# Mutating an antibody against single-stranded DNA-binding protein

The target is single-stranded DNA-binding protein: MLFKTEMIVLGAKSSKGEYNGRPFDSTTVFFKADLQEGDNFVGEVGEQMKWGTSANFDKIKHFEFPLIAEATLEQVSNGKSMTTIIKDLVPKSTPADQKPNQTQKSA

The starting antibody Fv, numbered sequentially along its heavy (HC) and light (LC) chains, is: VH: EVQLVQSGAEVKKPGASVKVSCKASGYTLTQNFVHWVRQAPGQGLEWIGYIETNVRLKTYARKFQGRVTMTADTSTSTVYMELSSLRSEDTAVYYCARLSLTGGQLREYWGQGTLVTVSS VL: DVQVTQSPSSLSASVGDRVTITCRSSQSLTDSSGNNFLSWYLHKPGKAPQLLIYEGSKRASGVPDRFSGSGSGTDFTLTISSLQPEDFATYYCQQYYSSRWTFGQGTKVEIK

The two are predicted to dock like this:
């Protein structure tokens, strides 16, 4: 199942190579999420989600972070459980683009 | 076989809170996406929100923003929905649902529903 | 928020009839890749909802072939090719194109 969400991307890493004849090629996206509810939890945490191959890292590596993006997420199965992955990630803006004192004089 | 078992019916006064549990019963299944739906008497289905339980990715319907909190305890395979500042119009049956892929086709597993009654 | 509206609000039909229910969205539910973000549900009093169709046209696991979904953009249709006794229920469309999902108001299918 595909669905969309807005994501505050904190960063990403790429991983590509080979180990013992087995290739690996991935992008991991780090994004802002809530901490668990409880009296001993405050603030936010960085969580992570897979976004295809390392080619996807090249699509966002030149942006400033944190980055506001629209994510298309997919529910996928590994035979025993479901996992959520990023199918598509489209940058929308950065916090610098949304500065409160930016002057837009249009009427 | 996977079953979702919800906590029992509750009667609450206006201004109170309710916390509904939704527990997966089944061997070794990990919940990773649960959404909540309610139906008030004489009304249609109303979506409340979802939680992706692995990374706690959450989204709530605008109507419930600020009054609802969804949490998960992966050690007990239980998801919770807490609704605060209850009003009489929150009287409804509350359902949890979990998504699953079977042979590349989506299936949803549903809890039995929890009746929450808000009356003075 | 994205709104979805169903038509008709109710209908009367007999076993064996072809039934068509429509869902119209306030904005397109189709992305640039052609994916449709609309589902159809069946709901009977005292029972949990049941997913019938997702992504506009895909049948959920265990759903009979008489149920089909079609459409794109703002207009979607659920078709029941030959109505069975167990199909008398209320049907809902749900958009999930936005992060905040919404149900249509429902279509009650009653026995004639």
């Amino acid at each position: 199942m595909l669905f969309k969400t807005e994501m505050i991307v904190l960063g990403a890493k790429s991983s590509k190579g080979e180990y013992n004849g087995r290739p690996f090629d991935s992008t991991t996206v780090f994004f802002k999420a809530d901490l668990q509810e409880g009296d001993n939890f405050v603030g936010e945490v960085g969580e992570q989600m897979k976004w295809g191959t390392s080619a996807n890292f090249d699509k966002i590596k030149h942006f400033e972070f944190p980055l506001i993006a629209e994510a298309t997420l997919e529910q996928v199965s590994n035979g025993k459980s479901m996992t959520t992955i990023i199918k598509d990630l489209v940058p929308k803006s950065t916090p610098a683009d949304q500065k409160p004192n930016q002057t837009q004089k249009s009427a | 076989e996977v079953q979702l078992v919800q906590s029992g019916a509750e009667v609450k006064k206006p201004g109170a809170s309710v916390k509904v549990s939704c527990k997966a019963s089944g061997y070794t299944l990990t919940q990773n996406f649960v959404h909540w739906v309610r139906q008030a008497p004489g009304q249609g289905l109303e979506w409340i929100g979802y939680i992706e339980t692995n990374v706690r990715l959450k989204t709530y319907a605008r109507k419930f923003q600020g009054r609802v909190t969804m949490t998960a305890d992966t050690s007990t395979s239980t998801v919770y929905m807490e609704l605060s500042s209850l009003r009489s119009e929150d009287t409804a049956v509350y359902y949890c649902a979990r998504l699953s892929l079977t042979g590349g086709q989506l299936r949803e597993y549903w809890g039995q529903g929890t009746l929450v009654t808000v009356s003075s | 928020d994205v709104q979805v509206t169903q038509s008709p609000s109710s209908l009367s039909a007999s076993v064996g009839d072809r039934v068509t229910i429509t869902c119209r969205s306030s904005q397109s539910l189709t992305d640039s890749s052609g994916n449709n973000f609309l589902s159809w549900y069946l709901h009977k009093p005292g029972k949990a909802p049941q997913l019938l169709i997702y992504e506009g046209s895909k049948r959920a696991s265990g759903v009979p072939d008489r149920f089909s979904g079609s459409g794109s953009g703002t207009d979607f249709t659920l078709t029941i090719s030959s109505l069975q006794p167990e199909d008398f229920a209320t049907y809902y469309c749900q958009q999930y194109y936005s992060s905040r999902w919404t149900f249509g108001q429902g279509t009650k299918v009653e026995i004639k």

All structures and binding effects here are computed estimates that only experiments could confirm.

1. The HC Phe33→Asp and LC Ser99→Glu variant is predicted to lose affinity relative to the starting design, our first incumbent. Originally, HC Phe33 rests against target Phe3, while LC Ser99 grazes target Lys4 and Thr5. The candidate cannot be placed reliably on the target, so there are no new contacts to interpret.

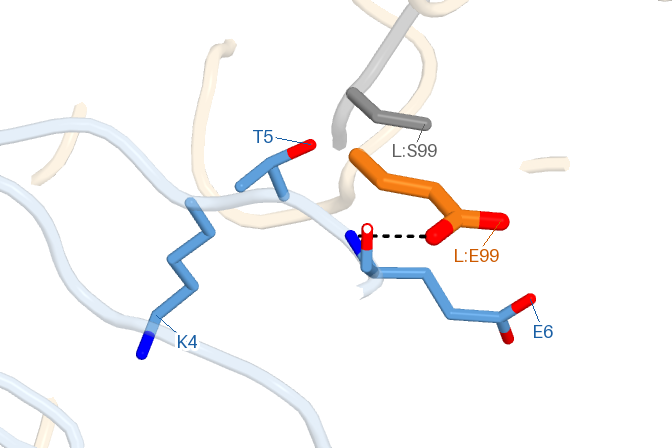
LC Ser99→Glu, with the old side chain in gray, the new in orange, and target Lys4, Thr5 and Glu6 in blue. Dashes in these pictures mark polar contacts in a single prediction; the discussion ignores those that don't recur across predictions.

2. With LC Asp31→Asn and LC Asn35→Phe, the modelled grip on the target loosens. LC position 35 touches target Leu2 either way, but neutral LC Asn31 gives up the salt bridge to target Lys4. LC Glu55 also loses its hydrogen bond to the target's Leu2 backbone. New HC contacts with target Asp34 and Glu37 apparently fail to compensate.

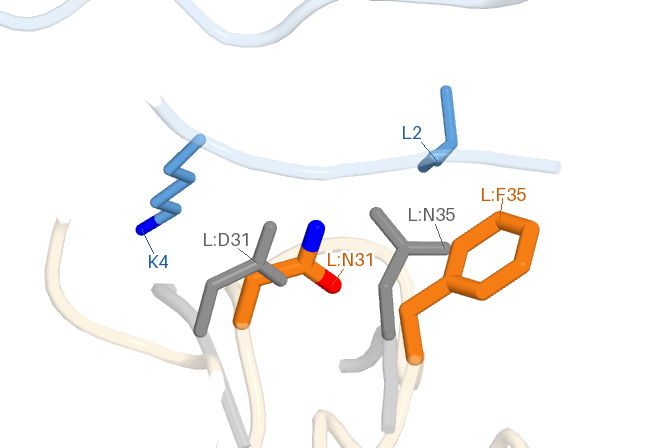
LC Asn35→Phe and Asp31→Asn, with target Leu2 and Lys4.

3. The binder bearing HC Phe33→Asn and LC Tyr96→Trp is expected to engage the target less tightly than the incumbent does. HC Asn33 still meets target Phe3, though without an aromatic ring. LC Tyr96 lies against target Met1 and Phe3, whereas the bulkier tryptophan only brushes target Leu2 and Lys4. Either mutation could weaken the hydrophobic packing.

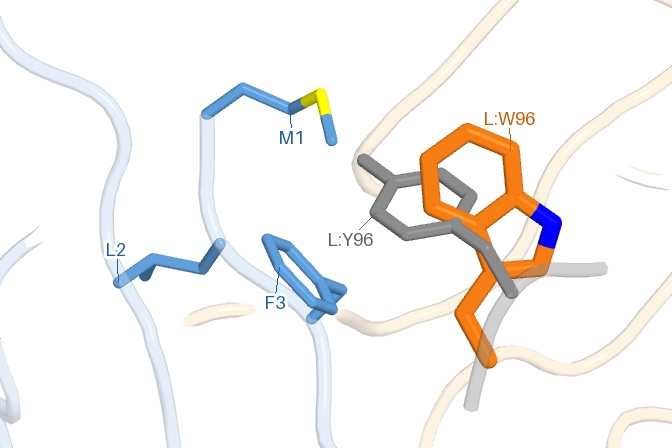
LC Tyr96→Trp, with target Met1, Leu2 and Phe3.

4. In silico, the affinity of the HC Leu29→Asp and HC Thr30→Ser variant is on par with the incumbent's. Neither original residue has a steady target contact. The aspartate reaches target Lys80 and the serine skims target Lys80 through Met82, but these contacts seem to add little, and neither mutation is kept.

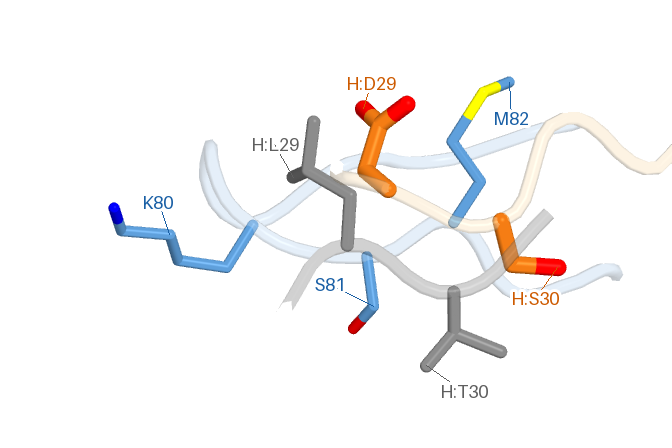
HC Leu29→Asp and Thr30→Ser, with target Lys80, Ser81 and Met82.

5. The HC Leu99→Ile and LC Tyr96→Val variant is predicted to roughly match the affinity of the incumbent, which stays. Isoleucine preserves leucine's contact with target Met1. Valine lacks tyrosine's contact with that methionine, but still meets target Phe3 and gains a backbone-to-backbone hydrogen bond with target Lys4, possibly an even trade.

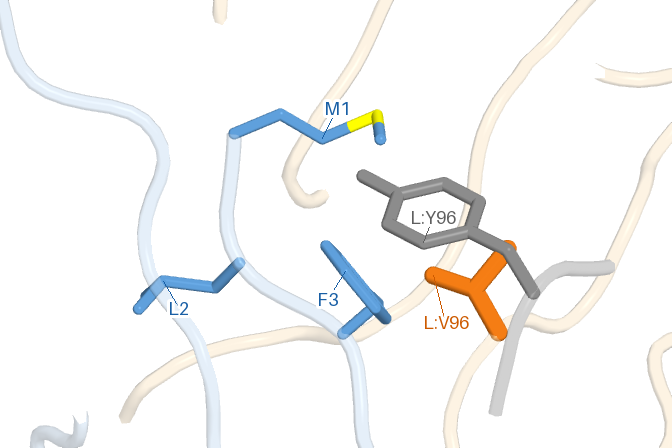
LC Tyr96→Val, with target Met1, Leu2 and Phe3.

6. The computed grip of the HC Phe33→Gln and HC Ser100→Phe variant loosens. HC Phe100 settles against target Met82, which serine only grazes, and HC Gln33 remains on target Phe3. Replacing an aromatic partner for that ring with a polar one may cost more than the added packing returns.

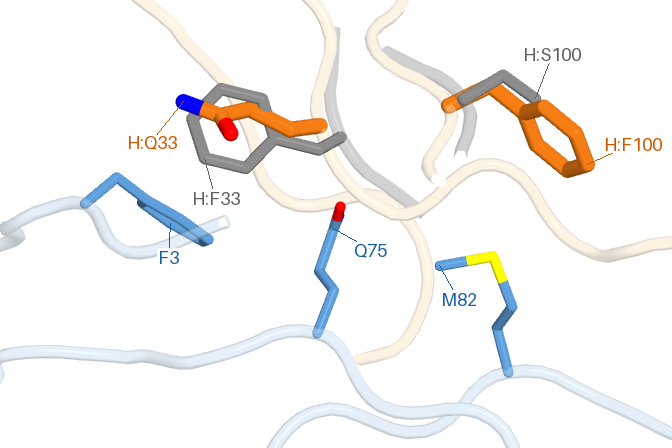
HC Phe33→Gln and Ser100→Phe, with target Phe3, Gln75 and Met82 and the old binder overlaid on the new pose.

7. The binder bearing HC Asn32→Leu and HC Arg56→Gln is predicted to engage less tightly than the incumbent. The asparagine's light contacts with target Gln75 and Met82 disappear, as does the arginine's packing against target Gln36. Neither replacement finds a steady partner, so either could be responsible.

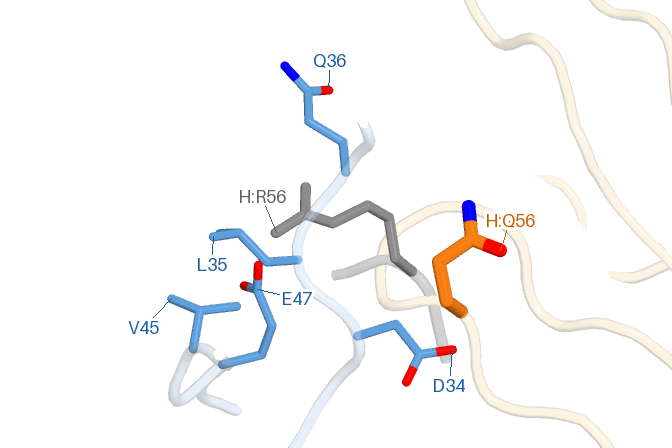
HC Arg56→Gln, with target Asp34, Gln36 and Glu47.

8. In silico, the HC Val55→Phe variant's affinity improves over the incumbent's. Valine contacts target Phe31 and Glu47; phenylalanine keeps both and extends to target Met49 and Thr84. The larger ring plausibly covers more of this partly hydrophobic strand surface. This candidate becomes the incumbent.

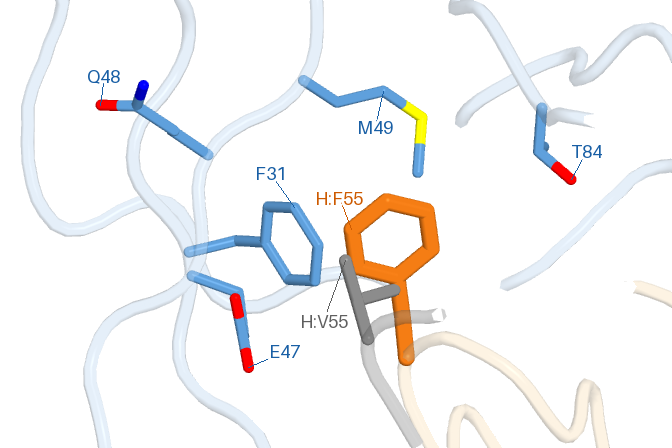
HC Val55→Phe, with target Phe31, Glu47, Met49 and Thr84.

9. The HC Phe33→Gly variant is expected to lose affinity. Without a side chain, this position leaves target Phe3 and only brushes target Gln75, while HC Tyr50 loses a hydrogen bond to target Thr5. This lone mutation supports the idea that removing the ring also hurts the earlier paired candidates.

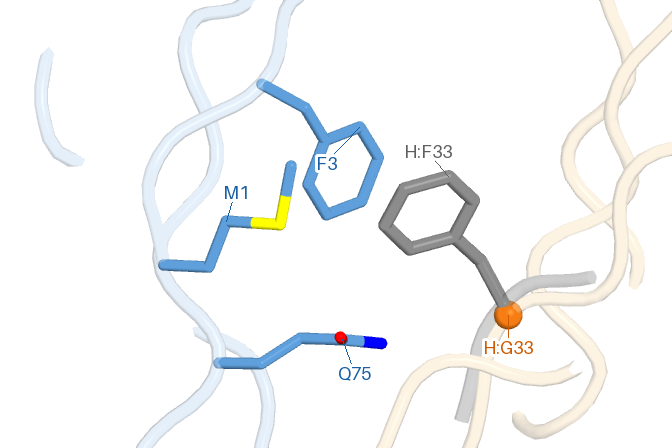
HC Phe33→Gly, with target Met1, Phe3 and Gln75.

10. With HC Gln31→Asp and HC Leu101→Ile, the modelled grip neither tightens nor loosens appreciably. HC position 31 stays in faint contact with target Met82. Isoleucine keeps leucine's contact with target Val76 and also meets target Gln75, Ser77 and Met82. The broader footprint brings no evident benefit, and the incumbent stands.

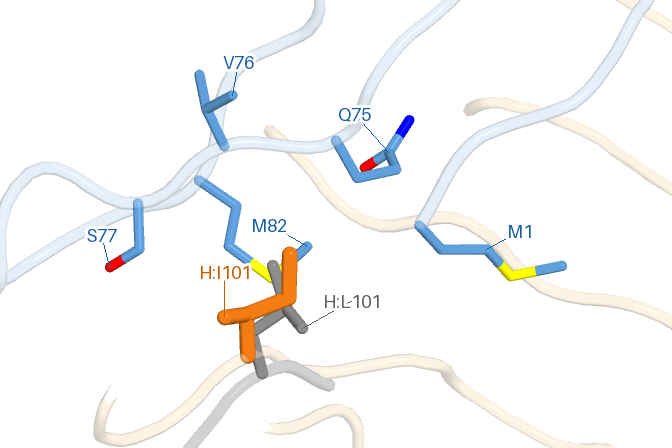
HC Leu101→Ile, with target Gln75, Val76, Ser77 and Met82.

11. The binder bearing HC Asn32→Thr and LC Tyr97→Glu is predicted to engage about as tightly as the incumbent. Threonine, like asparagine, skims target Gln75. Glutamate replaces tyrosine's packing against target Lys4 with a salt bridge, but sits near target Glu70, so attraction and repulsion may cancel. Neither mutation is carried forward.

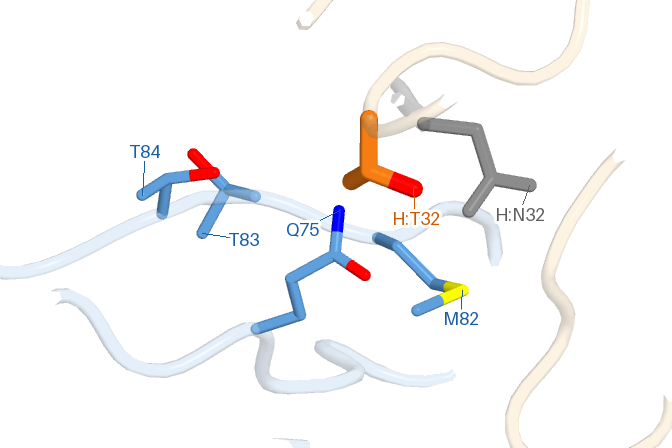
HC Asn32→Thr, with target Gln75, Met82 and Thr84.

12. In silico, affinity declines with HC Leu101→Arg and LC Tyr97→Glu. The glutamate again pairs with target Lys4. Arginine abandons leucine's packing against target Val76 and only grazes target Met1, Gln75 and Met82. Since the previous candidate tolerates the glutamate, a charge on this largely nonpolar patch is the likelier cause.

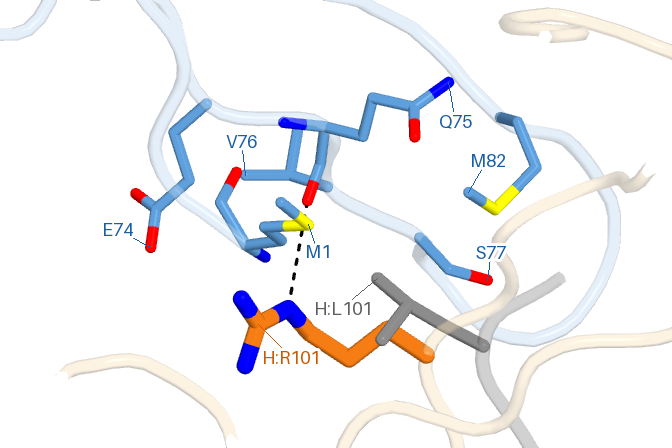
HC Leu101→Arg, with target Met1, Gln75, Val76 and Met82.

13. The HC Gln31→Ser and HC Phe55→Val variant is predicted to keep roughly the incumbent's affinity. Returning to valine gives up target Met49 and Thr84, while serine sits more firmly against target Met82 than glutamine does, and LC Trp101 gains target Phe3. These gains may offset the missing ring. The incumbent retains HC Phe55.

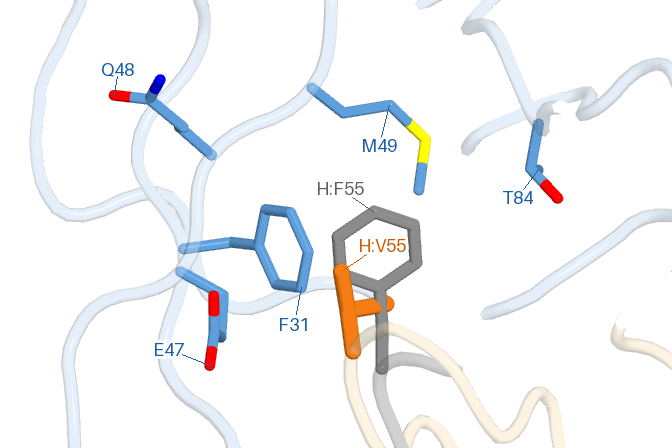
HC Phe55→Val, with target Phe31, Glu47, Met49 and Thr84.

14. The computed grip of the HC Glu52→Leu variant is about unchanged. Glutamate lightly touches target Phe3, Gln75 and Thr84, whereas leucine presses against that phenylalanine. The hydrophobic match looks sensible, but HC Phe55 loses contact with target Glu47, perhaps cancelling the benefit. The incumbent stays.

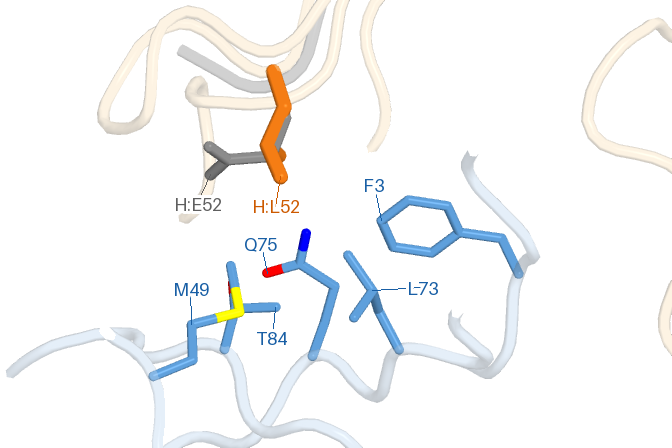
HC Glu52→Leu, with target Phe3, Gln75 and Thr84.

15. The binder bearing HC Arg56→Gly is expected to engage less tightly than the incumbent. Arginine forms a salt bridge with target Glu47, hydrogen-bonds to the backbone of target Asp34 and lies along target Leu35 and Gln36. Glycine merely brushes that aspartate. Despite new contacts elsewhere, this acidic patch seems to prefer the long, positive side chain.

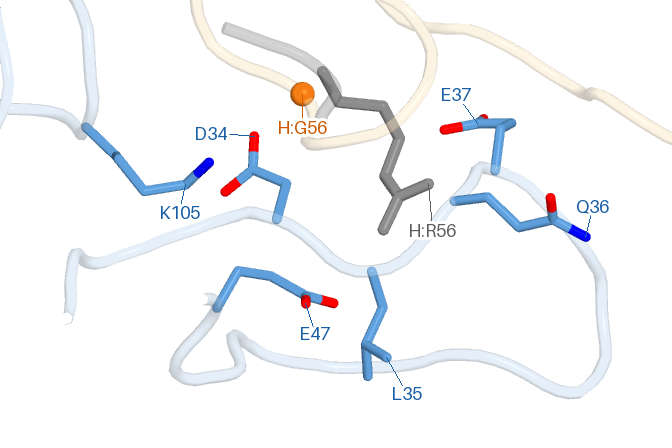
HC Arg56→Gly, with target Asp34, Leu35, Gln36 and Glu47.

16. In silico, affinity improves with HC Leu99→Trp and LC Ser98→Asp, and both join the incumbent. Tryptophan meets target Phe3 where leucine meets target Met1, and the pose shifts: HC Gln31 gains target Phe3, and HC Phe33 gains target Thr5 and Leu73. In exchange, HC Tyr50 leaves target Phe3, and HC Arg56 loses its salt bridge and backbone hydrogen bond. LC position 98, previously without a steady partner, now puts a negative charge near target Glu70. Better packing seems the likelier source of the gain, though neither mutation is tested alone.

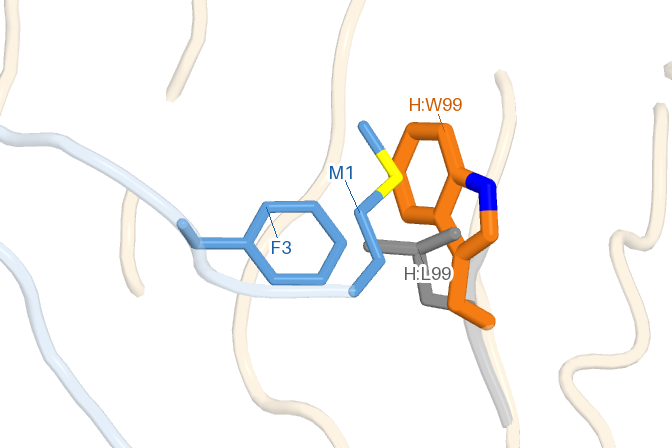
HC Leu99→Trp, with target Met1 and Phe3 and the old binder overlaid on the new pose.

17. The HC Arg56→Ser and LC Ser99→Tyr variant is predicted to lose affinity. Arginine rests on target Asp34 and Gln36, while its replacement scarcely reaches the former. Tyrosine spreads across target Lys4, Thr5, Glu6 and Glu70 but forfeits LC Ser99's hydrogen bonding to the last. The pose shifts again, undoing the recent packing gains of HC Gln31 and Phe33.

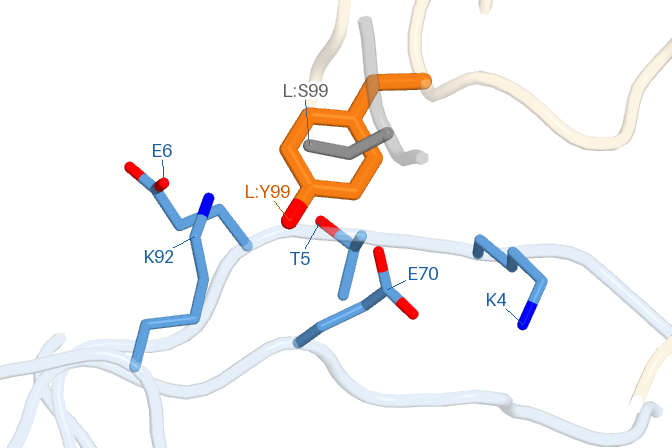
LC Ser99→Tyr, with target Lys4, Thr5, Glu6 and Glu70.

18. With LC Asn35→Ser and LC Tyr97→Gly, the modelled grip tightens, and both are kept. Serine drops a faint contact with target Leu2. Glycine loses a backbone hydrogen bond to target Lys4, only skimming it and target Glu70. Elsewhere, HC Leu29 gains target Met82 and LC Trp101 gains target Phe3, while LC Ser99 leaves target Lys4 and LC Arg100 loses its salt bridge to target Glu6. The local contacts do not explain the improvement; smaller residues may let other parts settle closer.

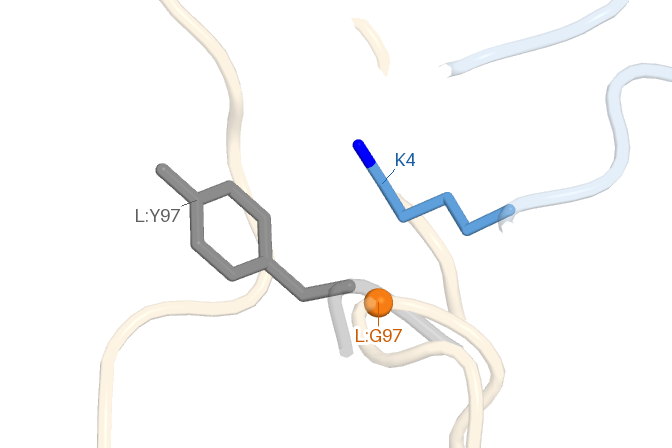
LC Tyr97→Gly, with target Lys4.

Candidate 18 is the best overall, carrying HC Val55→Phe and Leu99→Trp with LC Asn35→Ser, Tyr97→Gly and Ser98→Asp. It is predicted to bind far better than the starting design, with moderate confidence in the modelled interface.

Its sequence is: VH: EVQLVQSGAEVKKPGASVKVSCKASGYTLTQNFVHWVRQAPGQGLEWIGYIETNFRLKTYARKFQGRVTMTADTSTSTVYMELSSLRSEDTAVYYCARWSLTGGQLREYWGQGTLVTVSS VL: DVQVTQSPSSLSASVGDRVTITCRSSQSLTDSSGSNFLSWYLHKPGKAPQLLIYEGSKRASGVPDRFSGSGSGTDFTLTISSLQPEDFATYYCQQYGDSRWTFGQGTKVEIK

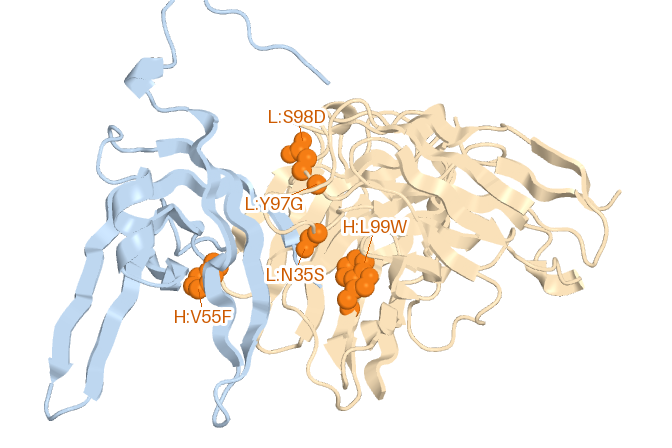
The final complex, with the target in pale blue, the binder in pale orange and side chains that differ from the start as orange spheres.

The predictions favor a hydrophobic, largely aromatic cradle for the target's N-terminus. HC Phe33, HC Trp99 and LC Trp101 surround target Phe3, and both tryptophans join HC Leu106 and LC Tyr96 on target Met1. LC Phe37 covers target Leu2 and Lys4, while HC Tyr50 hydrogen-bonds to target Thr5.

Around target Phe31 and Met49, they favor phenylalanine at HC position 55, although valine does about as well when paired with HC Ser31. Beside it, they favor the long HC Arg56, reaching target Asp34 and Gln36. Small residues at LC positions 35 and 97 help as a pair.

The clearest things to avoid are stripping the ring from HC Phe33 and shortening HC Arg56. Paired mutations also suggest caution with arginine at HC position 101, tryptophan at LC position 96 and replacements for LC Ser99. An added contact or salt bridge is no guarantee of better predicted binding, so each is best weighed against what the rest of the interface gives up.